Mutating a minibinder against an (Fe-S)-binding protein

The target was an (Fe-S)-binding protein from Bdellovibrionota, possibly a single domain of the full protein. Its binding site consisted mostly of loops and mixed exposed prolines and aromatic rings with charged side chains, many of them basic.

Target sequence: MSSSLENTGEQFNLDDYLRAQEKTRQVVANFAKKITPGMTEKEGRALLESMMDDSGLEKRWHPTKFRMGPNTTKNFRDNSEDYTIVEDDIFFADIGPVYYNHEGDYGETFTIGHNPRHKHLAQSAKAVFYSTQKAWKEQKLTGKELYTFAENEAQKLNLRLNSNMYGHRLGDFPHAVHSKEKLGNIEFSPAPTLWVLEIHLIDDELGRGAFFEDILL

Starting minibinder, 65 residues: MSALDEVIKAQLEADDSKSPRAEEVYDRLNDLRFKVLRQEARGQTEEQRRAAEAAIRELLDYLRS

Co-folded model of the target and the binder:
């Protein structure tokens, strides 16, 4: 049972997979540098889509997400009103390209300006991700235990973990042939590389959120 | 344009929509996306492709109604 959820296809190549993920991170990082006050959410998403197209994209395996300001608190299937980012604000991008016949999946939150609450929120998503990854490695946490740990870490930061984002498989395209299971539902310790950990933190008082997503290594 | 590309484009439209049906349509398109992914991995037939395109059109009509 657990081993079948961690299957890969015959064309799975670890080096190509890691190269795909690194390229995915780079596209998001380069995109974030182009966000300036006065851009709308729709304009930014169009820019991100264009940058993906220019990156040697083979295909998308999930719809692009780009959220700004108060829209950063929304679940991915919530619709959002368009928004124009201001001088002190927060945004995130989450893309699912295919490169080298392997899936990338990376999400990161960035800030504009100097508001320490926005910076704390964005940094907290990364901090919860990396502390959860460290705990998983050291304690051989199951997928269920991973998300319990992440929730406790978020509470220590006075932030709320959004339980609608619970991680999933990744791999050679398309991983969905091998597993549709959520990381947070598995009762074994996930193998390195094959799973995406998703961290979405909400600051209810501020009305902003922060998302961070990468493969577990 | 593949059926997968069309589903994803439709999901982006639903994501931007103010329709009260947007969340439902997005979820149904999400299910269709995984179905299409598995079909394309196995070599999507012409009939499967036409069925996927018809399902997308129906959901977008519902979204826009």
């Amino acid at each position: 049972m657990s081993s079948s959820l961690e299957n890969t296809g015959e064309q799975f190549n670890l080096d190509d997979y890691l190269r795909a993920q690194e390229k995915t991170r780079q596209v998001v990082a380069n995109f974030a540098k182009k966000i300036t006050p006065g851009m709308t959410e729709k304009e930014g998403r169009a820019l991100l889509e264009s940058m993906m197209d220019d990156s040697g994209l083979e295909k998308r395996w999930h719809p692009t997400k780009f959220r700004m300001g108060p829209n950063t608190t929304k679940n991915f299937r919530d619709n959002s009103e368009d928004y124009t980012i201001v001088e002190d604000d927060i945004f995130f991008a989450d893309i699912g390209p295919v490169y080298y016949n392997h899936e990338g999946d990376y999400g990161e939150t960035f800030t504009i300006g100097h508001n320490p609450r926005h910076k704390h929120l964005a940094q907290s998503a990364k901090a919860v991700f990396y502390s959860t990854q460290k705990a998983w490695k050291e304690q051989k946490l199951t997928g269920k235990e991973l998300y319990t740990f992440a929730e406790n870490e978020a509470q220590k930061l006075n932030l709320r973990l959004n339980s609608n984002m619970y991680g999933h498989r990744l791999g050679d395209f398309p991983h969905a042939v091998h597993s549709k299971e959520k990381l947070g539902n598995i009762e074994f310790s996930p193998a390195p590389t094959l799973w995406v950990l998703e961290i979405h933190l909400i600051d209810d008082e501020l009305g902003r959120g922060a998302f961070f997503e990468d493969i577990l290594l | 344009m593949s059926a997968l590309d069309e589903v994803i484009k439709a999901q982006l439209e639903a994501d931007d929509s103010k329709s009260p049906r947007a969340e439902e349509v997005y979820d149904r398109l999400n299910d269709l996306r995984f179905k299409v992914l598995r079909q394309e991995a196995r070599g999507q037939t012409e009939e499967q492709r036409r069925a996927a395109e018809a399902a997308i059109r129906e959901l977008l009509d519902y979204l826009r109604s």

Every structure here was predicted, and every binding outcome was inferred from those models rather than measured.

The starting binder met the site with two helices. Both reached the target loop running from Arg60 to Pro63. Elsewhere the binder touched a largely nonpolar patch formed by the target's Phe173, Pro174 and Ala176, and a polar region that included Arg45, Lys65, Arg77 and Asn79. Each mutant was made from the best design so far, called the baseline, and compared with it.

The first mutant was Q11M, at a glutamine in the binder's first helix that rested against target Pro63. The mutation was predicted to be harmless but brought no gain, and it was not kept. Methionine lay against the same proline, suggesting that either of these similarly sized, unbranched side chains could supply the contact.

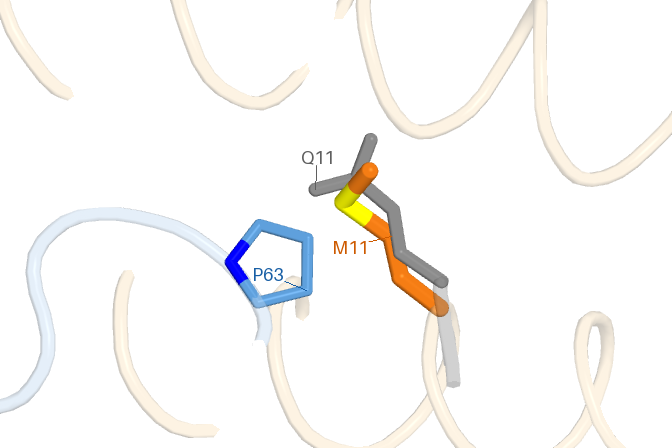
Q11M beside target Pro63, with the old side chain in gray, the new one in orange and the target in blue. These views use one predicted model apiece and draw its polar contacts as dashes; some don't hold up in repeat predictions, and the text doesn't count them.

L37M/Q44M changed binder Leu37, which touched target Phe173 and Pro174 from the second helix, and Gln44, a loop residue with no consistent target contact. Predicted affinity increased, and this mutant became the baseline. Met37 kept both of the leucine's partners and also reached target Ala176, while Met44 made no steady contact. The longer, more flexible side chain at position 37 probably fitted the nonpolar patch better, although neither mutation was tested alone.

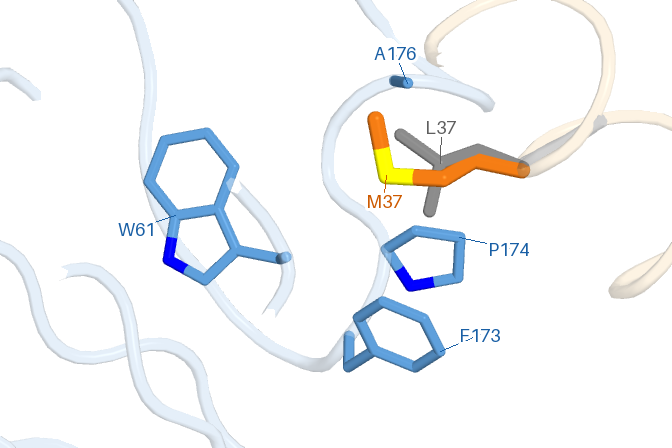
L37M with target Trp61, Phe173, Pro174 and Ala176.

I8K/Q11D altered two residues of the first helix. Binder Ile8 had lain across target Arg60, Trp61, His62 and Pro63, and Gln11 against Pro63. The mutant scored far below the baseline and was dropped. It could not be placed on the target with confidence, so no new contacts could be read. Burying charged groups against this loop may have been costly, but the effects of the two mutations could not be separated.

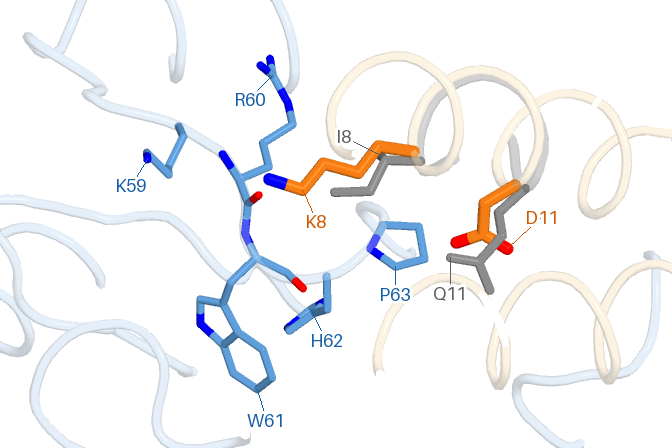
I8K/Q11D laid onto the earlier design's pose, with target residues Lys59 through Pro63.

D15E/D16A replaced two acidic residues at the end of the first helix. Binder Asp15 had formed salt bridges with target Arg45, Lys65 and Arg67, while Asp16 touched Lys42 and paired with Arg45. Predicted affinity was essentially unchanged, and the baseline stayed. Glu15 still paired with both arginines, and new backbone hydrogen bonds linked Glu15 to target Asn79 and Ser80, and Ala16 to Asn79. Binder Lys18 reached target Glu81, while Leu12 left target Arg45. The new contacts may have roughly offset the lost ones.

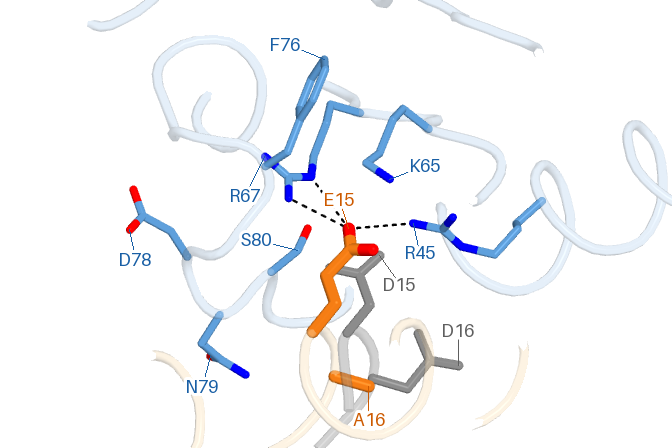
D15E/D16A among target Arg45, Lys65, Arg67, Asn79 and Ser80.

Next came K18F/R33Q. Binder Lys18, in the loop between the helices, only grazed target Asn79. Arg33, in the second helix, hydrogen-bonded to the backbone of target Trp61 and lay along His62 and Pro63. The pair was computed to be strongly unfavorable and was discarded. No reliable bound arrangement emerged. Glutamine may have been too short to replace the arginine's contacts, though a cost from Phe18 could not be excluded.

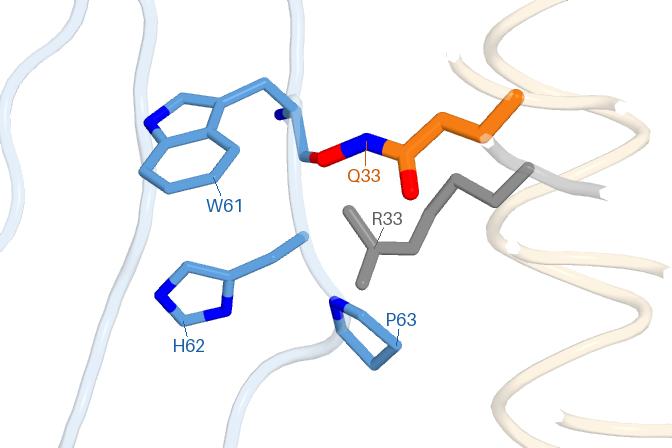
R33Q with target Trp61, His62 and Pro63.

I8V removed one carbon from the binder isoleucine that spanned target Arg60 through Pro63. Predicted affinity decreased, so Ile8 stayed. Valine still touched Arg60, His62 and Pro63 but no longer reached Trp61, and binder Tyr26 gained a contact with Pro63. The full length of isoleucine seemed to matter for covering this loop.

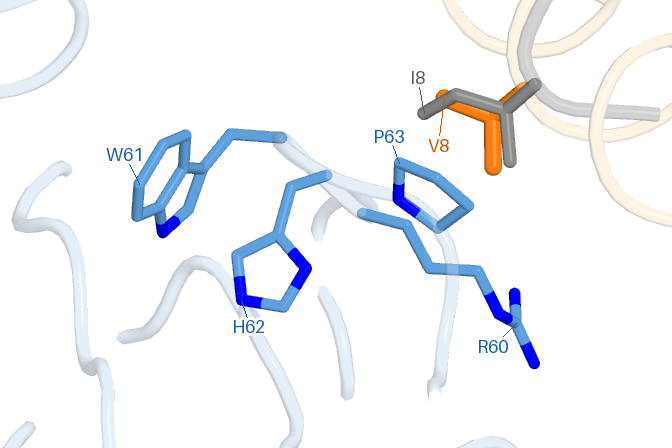
I8V against target Arg60, Trp61, His62 and Pro63.

D15Q put a neutral amide in place of the binder aspartate that paired with target Arg45, Lys65 and Arg67. The mutation was predicted to be helpful and was carried forward. Gln15 only brushed target Arg45, Thr64, Lys65 and Phe76. Binder Tyr26 gained packing against Phe76, and Ser17 lost its backbone hydrogen bond to target Asn79. These contacts did not readily explain the gain. One possibility was that the salt bridges had done little to repay the cost of stripping water from the charged groups.

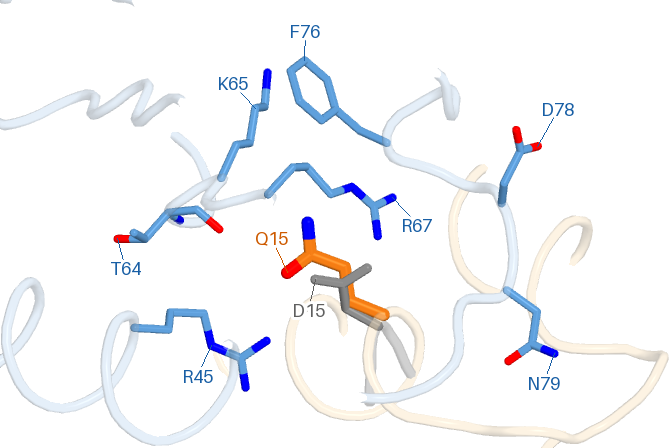
D15Q with nearby target residues including Arg45, Thr64, Lys65, Arg67 and Phe76.

A41V enlarged a second-helix alanine that sat against target Pro174. This mutant scored below the baseline and was set aside. Valine still touched Pro174, but binder Met37 exchanged its contact with target Ala176 for one with Trp61, and Ser17 regained its bond to Asn79. The branched side chain may have crowded a close approach between the proteins, and valine also generally suits a helix less well than alanine.

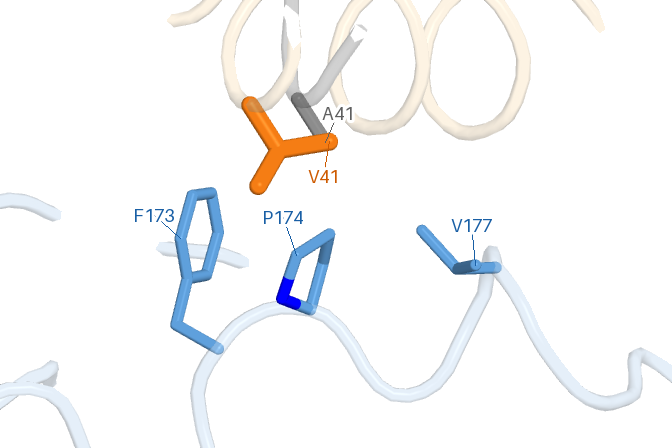
A41V beside target Phe173, Pro174 and Val177.

R33M/R42M exchanged two arginines of the second helix. Binder Arg33 had engaged target Trp61, His62 and Pro63, whereas Arg42 made only glancing contact with Val177. Predicted affinity decreased sharply, and neither mutation was kept. The model gave no trustworthy placement of the binder. Methionine can mimic the nonpolar stem of arginine but cannot donate its hydrogen bond, which made position 33 the likelier cause without proving it.

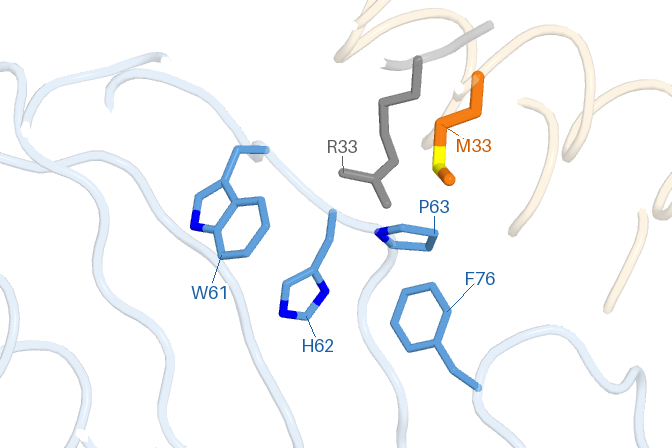
R33M with target Trp61, His62, Pro63 and Phe76.

L4A shortened the leucine near the binder's N-terminus that leaned on target Phe173. The change was computed to be unfavorable, and Leu4 was retained. Alanine made no lasting target contact. Binder Glu23 also stopped packing against target Arg77, and Met37 against Ala176. Leucine probably helped both by covering the aromatic ring and by steadying the binder's overall position.

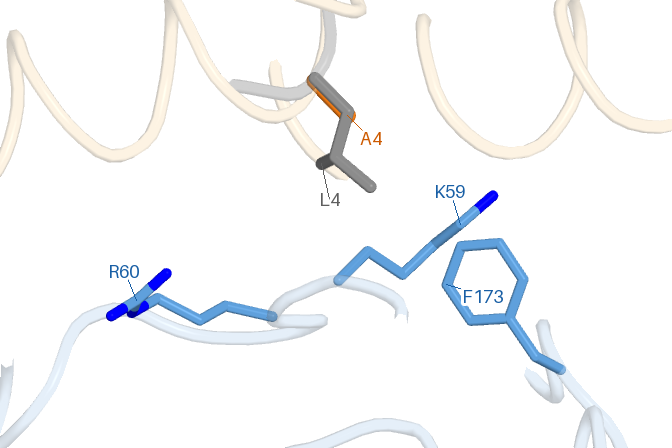
L4A near target Lys59, Arg60 and Phe173.

R33W placed a bulky indole where the binder's arginine had bonded to the backbone of target Trp61 and lain along His62 and Pro63. It was predicted to be very harmful and was rejected. The complex could no longer be modelled with confidence. As a single mutation, it showed that a change at position 33 was enough for a large predicted loss. A rigid ring presumably could not reproduce the slender stem and hydrogen-bonding tip of arginine.

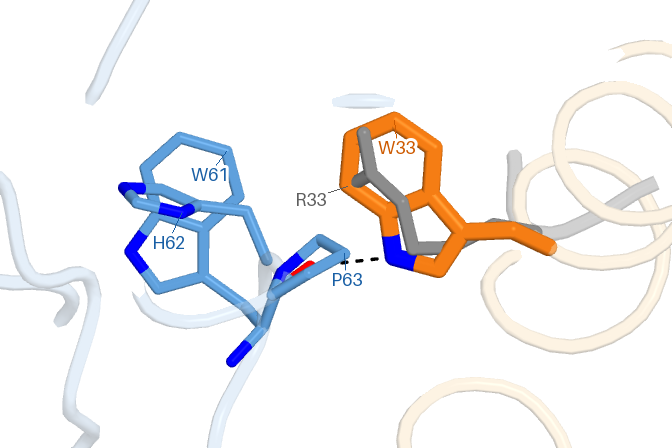
R33W next to target Trp61, His62 and Pro63.

Q11R introduced a longer, positively charged side chain at the binder glutamine that touched target Pro63. The mutant scored far below the baseline, leaving Gln11 in place. With no dependable bound structure, the cause remained uncertain. Since methionine had been tolerated here, the arginine's charge or extra length was a more plausible problem than the loss of the amide, particularly at so basic a site.

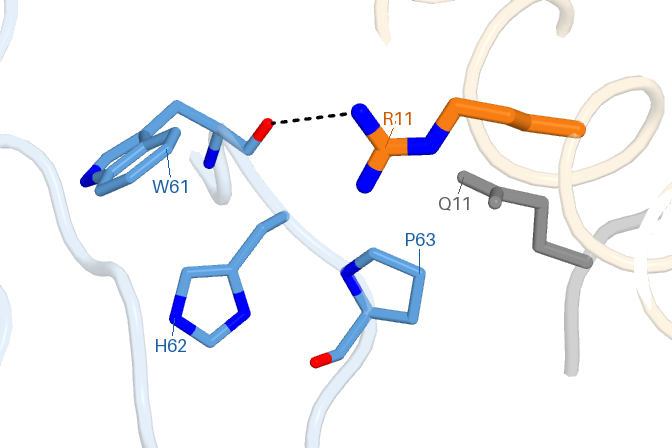
Q11R with target Trp61, His62 and Pro63.

K18S/R33L changed binder Lys18, at the edge of target Asn79, together with Arg33, the hydrogen-bond partner of target Trp61. Predicted affinity decreased greatly, and the baseline stood. Ser18 skimmed Asn79 much as lysine had. Leu33 made no hydrogen bond and only faint contact with Trp61, His62 and Pro63, and a new salt bridge from binder Asp31 to target Lys180 did not compensate. The contacts pointed to position 33, although K18S was not tested separately.

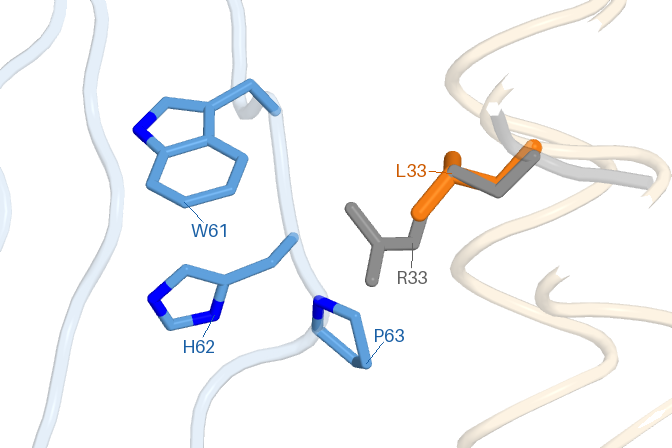
R33L facing target Trp61, His62 and Pro63.

E23P replaced a glutamate near the start of the second helix. Binder Glu23 had packed against target Arg77 and formed a salt bridge with it, while also lying near the negatively charged Asp78. The mutation was computed to be favorable and joined the baseline. Pro23 kept the packing against Arg77, binder Ser17 recovered its hydrogen bond to target Asn79, and Met37 added target Trp61. Relief of the repulsion from Asp78 may have outweighed the lost salt bridge. Proline is also often accommodated in the first turn of a helix, where it can stiffen the backbone.

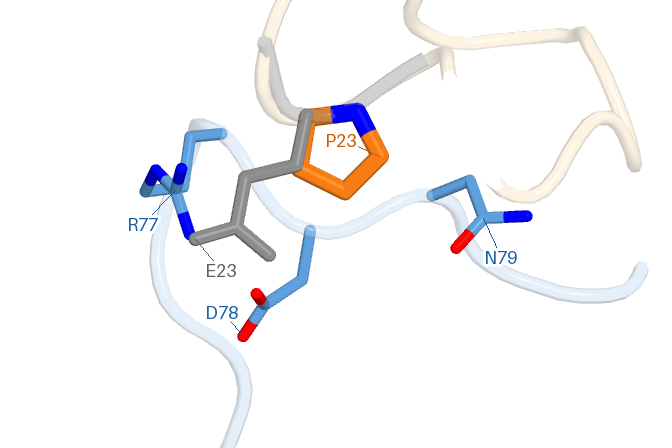
E23P beside target Arg77, Asp78 and Asn79.

K18Y put an aromatic ring on the binder's loop, where lysine had scarcely reached target Asn79. The mutant scored about level with the baseline and was not adopted. Tyr18 lay against Asn79 and hydrogen-bonded to the backbone of target Asp82. Binder Gln15 gained hydrogen bonds to target Phe76 and Asn79, while Tyr26 lost Pro63. Extra bonds at this edge apparently added little, perhaps because water could satisfy the same groups.

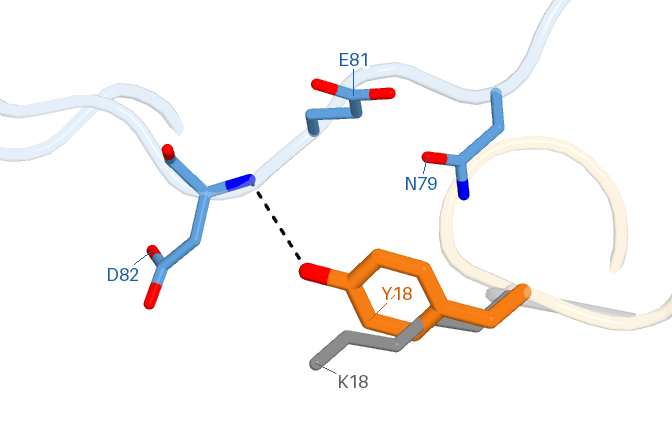
K18Y with target Asn79, Glu81 and Asp82.

Y26F/R33Y removed the hydroxyl of binder Tyr26, which touched target Pro63, Phe76 and Arg77, and replaced Arg33 where it met Trp61, His62 and Pro63. The combination was predicted to be severely harmful and was not kept. No convincing binding mode was found. The loss resembled that of every other mutant lacking Arg33, so it said little about whether phenylalanine alone would have been tolerated at position 26.

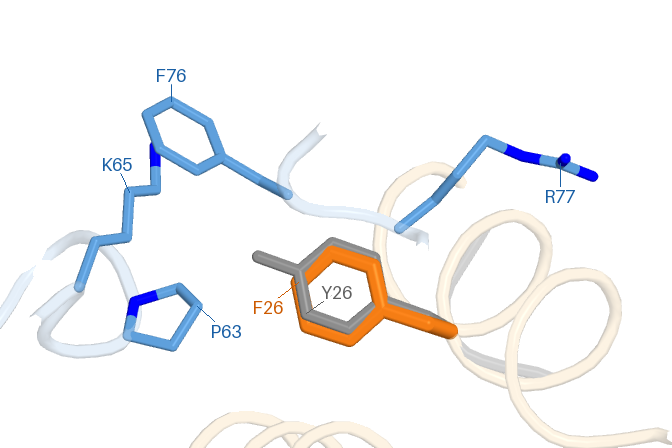
Y26F, with the mutant laid onto the earlier design's pose, near target Pro63, Lys65, Phe76 and Arg77.

D16R reversed the charge of the binder aspartate that touched target Lys42 and paired with Arg45. Predicted affinity decreased, and Asp16 stayed. Arg16 sat near the like-charged Arg45, binder Leu12 lost its contact with that residue, and Met37 lost target Trp61. Repulsion was the likely reason, since a neutral alanine had been tolerated here, albeit alongside D15E.

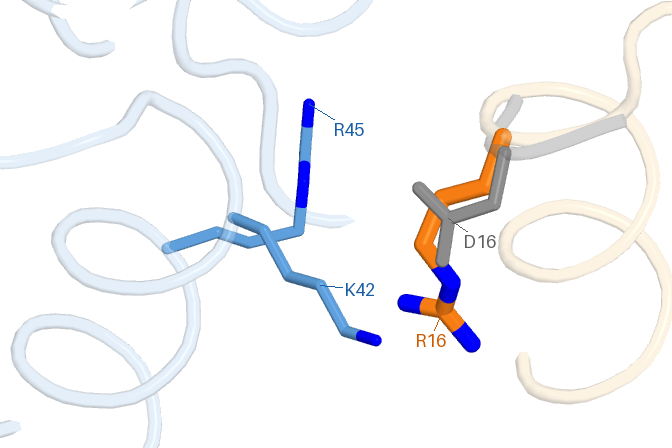
D16R with target Lys42 and Arg45.

L4E/P23W changed binder Leu4, which covered target Phe173, and Pro23, which rested on target Arg77. The mutant was computed to be highly unfavorable and was discarded. Its position on the target could not be established. A carboxylate would be a poor substitute for leucine against an aromatic ring, in keeping with L4A, but the bulk of tryptophan could also have contributed.

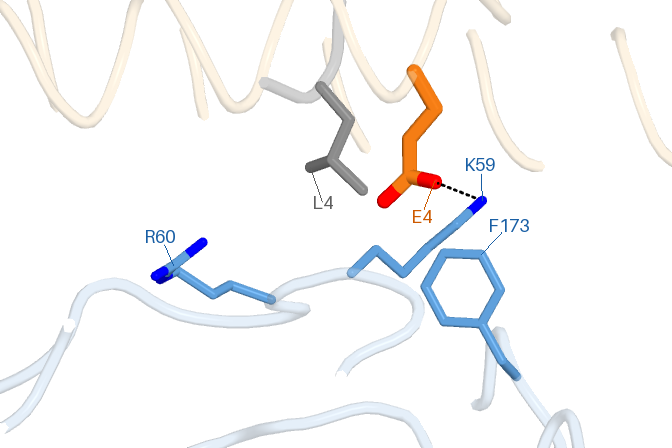
L4E near target Lys59, Arg60 and Phe173.

The best design overall carried D15Q/E23P/L37M/Q44M. It scored far above the starting binder, and its interface was predicted with confidence.

Final sequence: MSALDEVIKAQLEAQDSKSPRAPEVYDRLNDLRFKVMRQEARGMTEEQRRAAEAAIRELLDYLRS

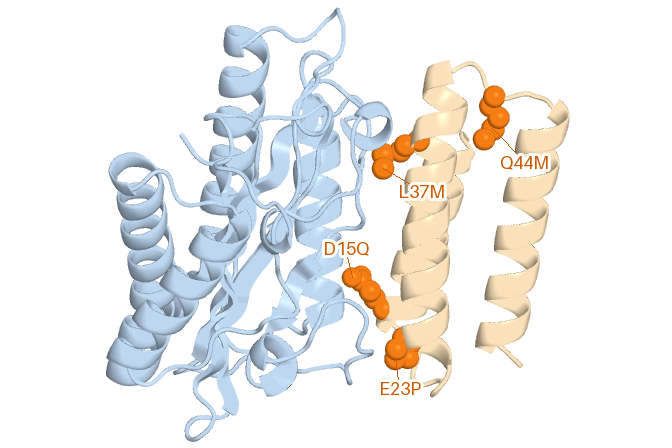
The final complex, with the target in pale blue, the binder in pale orange and the side chains that differ from the start as orange spheres.

Taken together, the predictions favored a binder anchored on the target loop from Arg60 to Pro63. That meant isoleucine at binder position 8, an uncharged glutamine or methionine at 11, and above all arginine at 33, with its hydrogen bond to the backbone of target Trp61. Every mutant that replaced Arg33 scored far lower, although only tryptophan was tested alone. At the patch around target Phe173, Pro174 and Ala176, the predictions favored nonpolar side chains of matching size: leucine at 4, a small alanine at 41, and methionine at 37, whose gain came jointly with Q44M.

In the polar region, more salt bridges did not mean higher predicted affinity. The models preferred neutral glutamine at binder position 15 and proline at 23, while Asp16 remained paired with target Arg45, and Tyr26 and the untested Asp27 stayed against target Arg77. They argued against shortening Leu4 or Ile8, putting valine at 41, and placing arginine at 11 or 16. On the weaker evidence of double mutants, they also disfavored charged side chains at positions 4 and 8.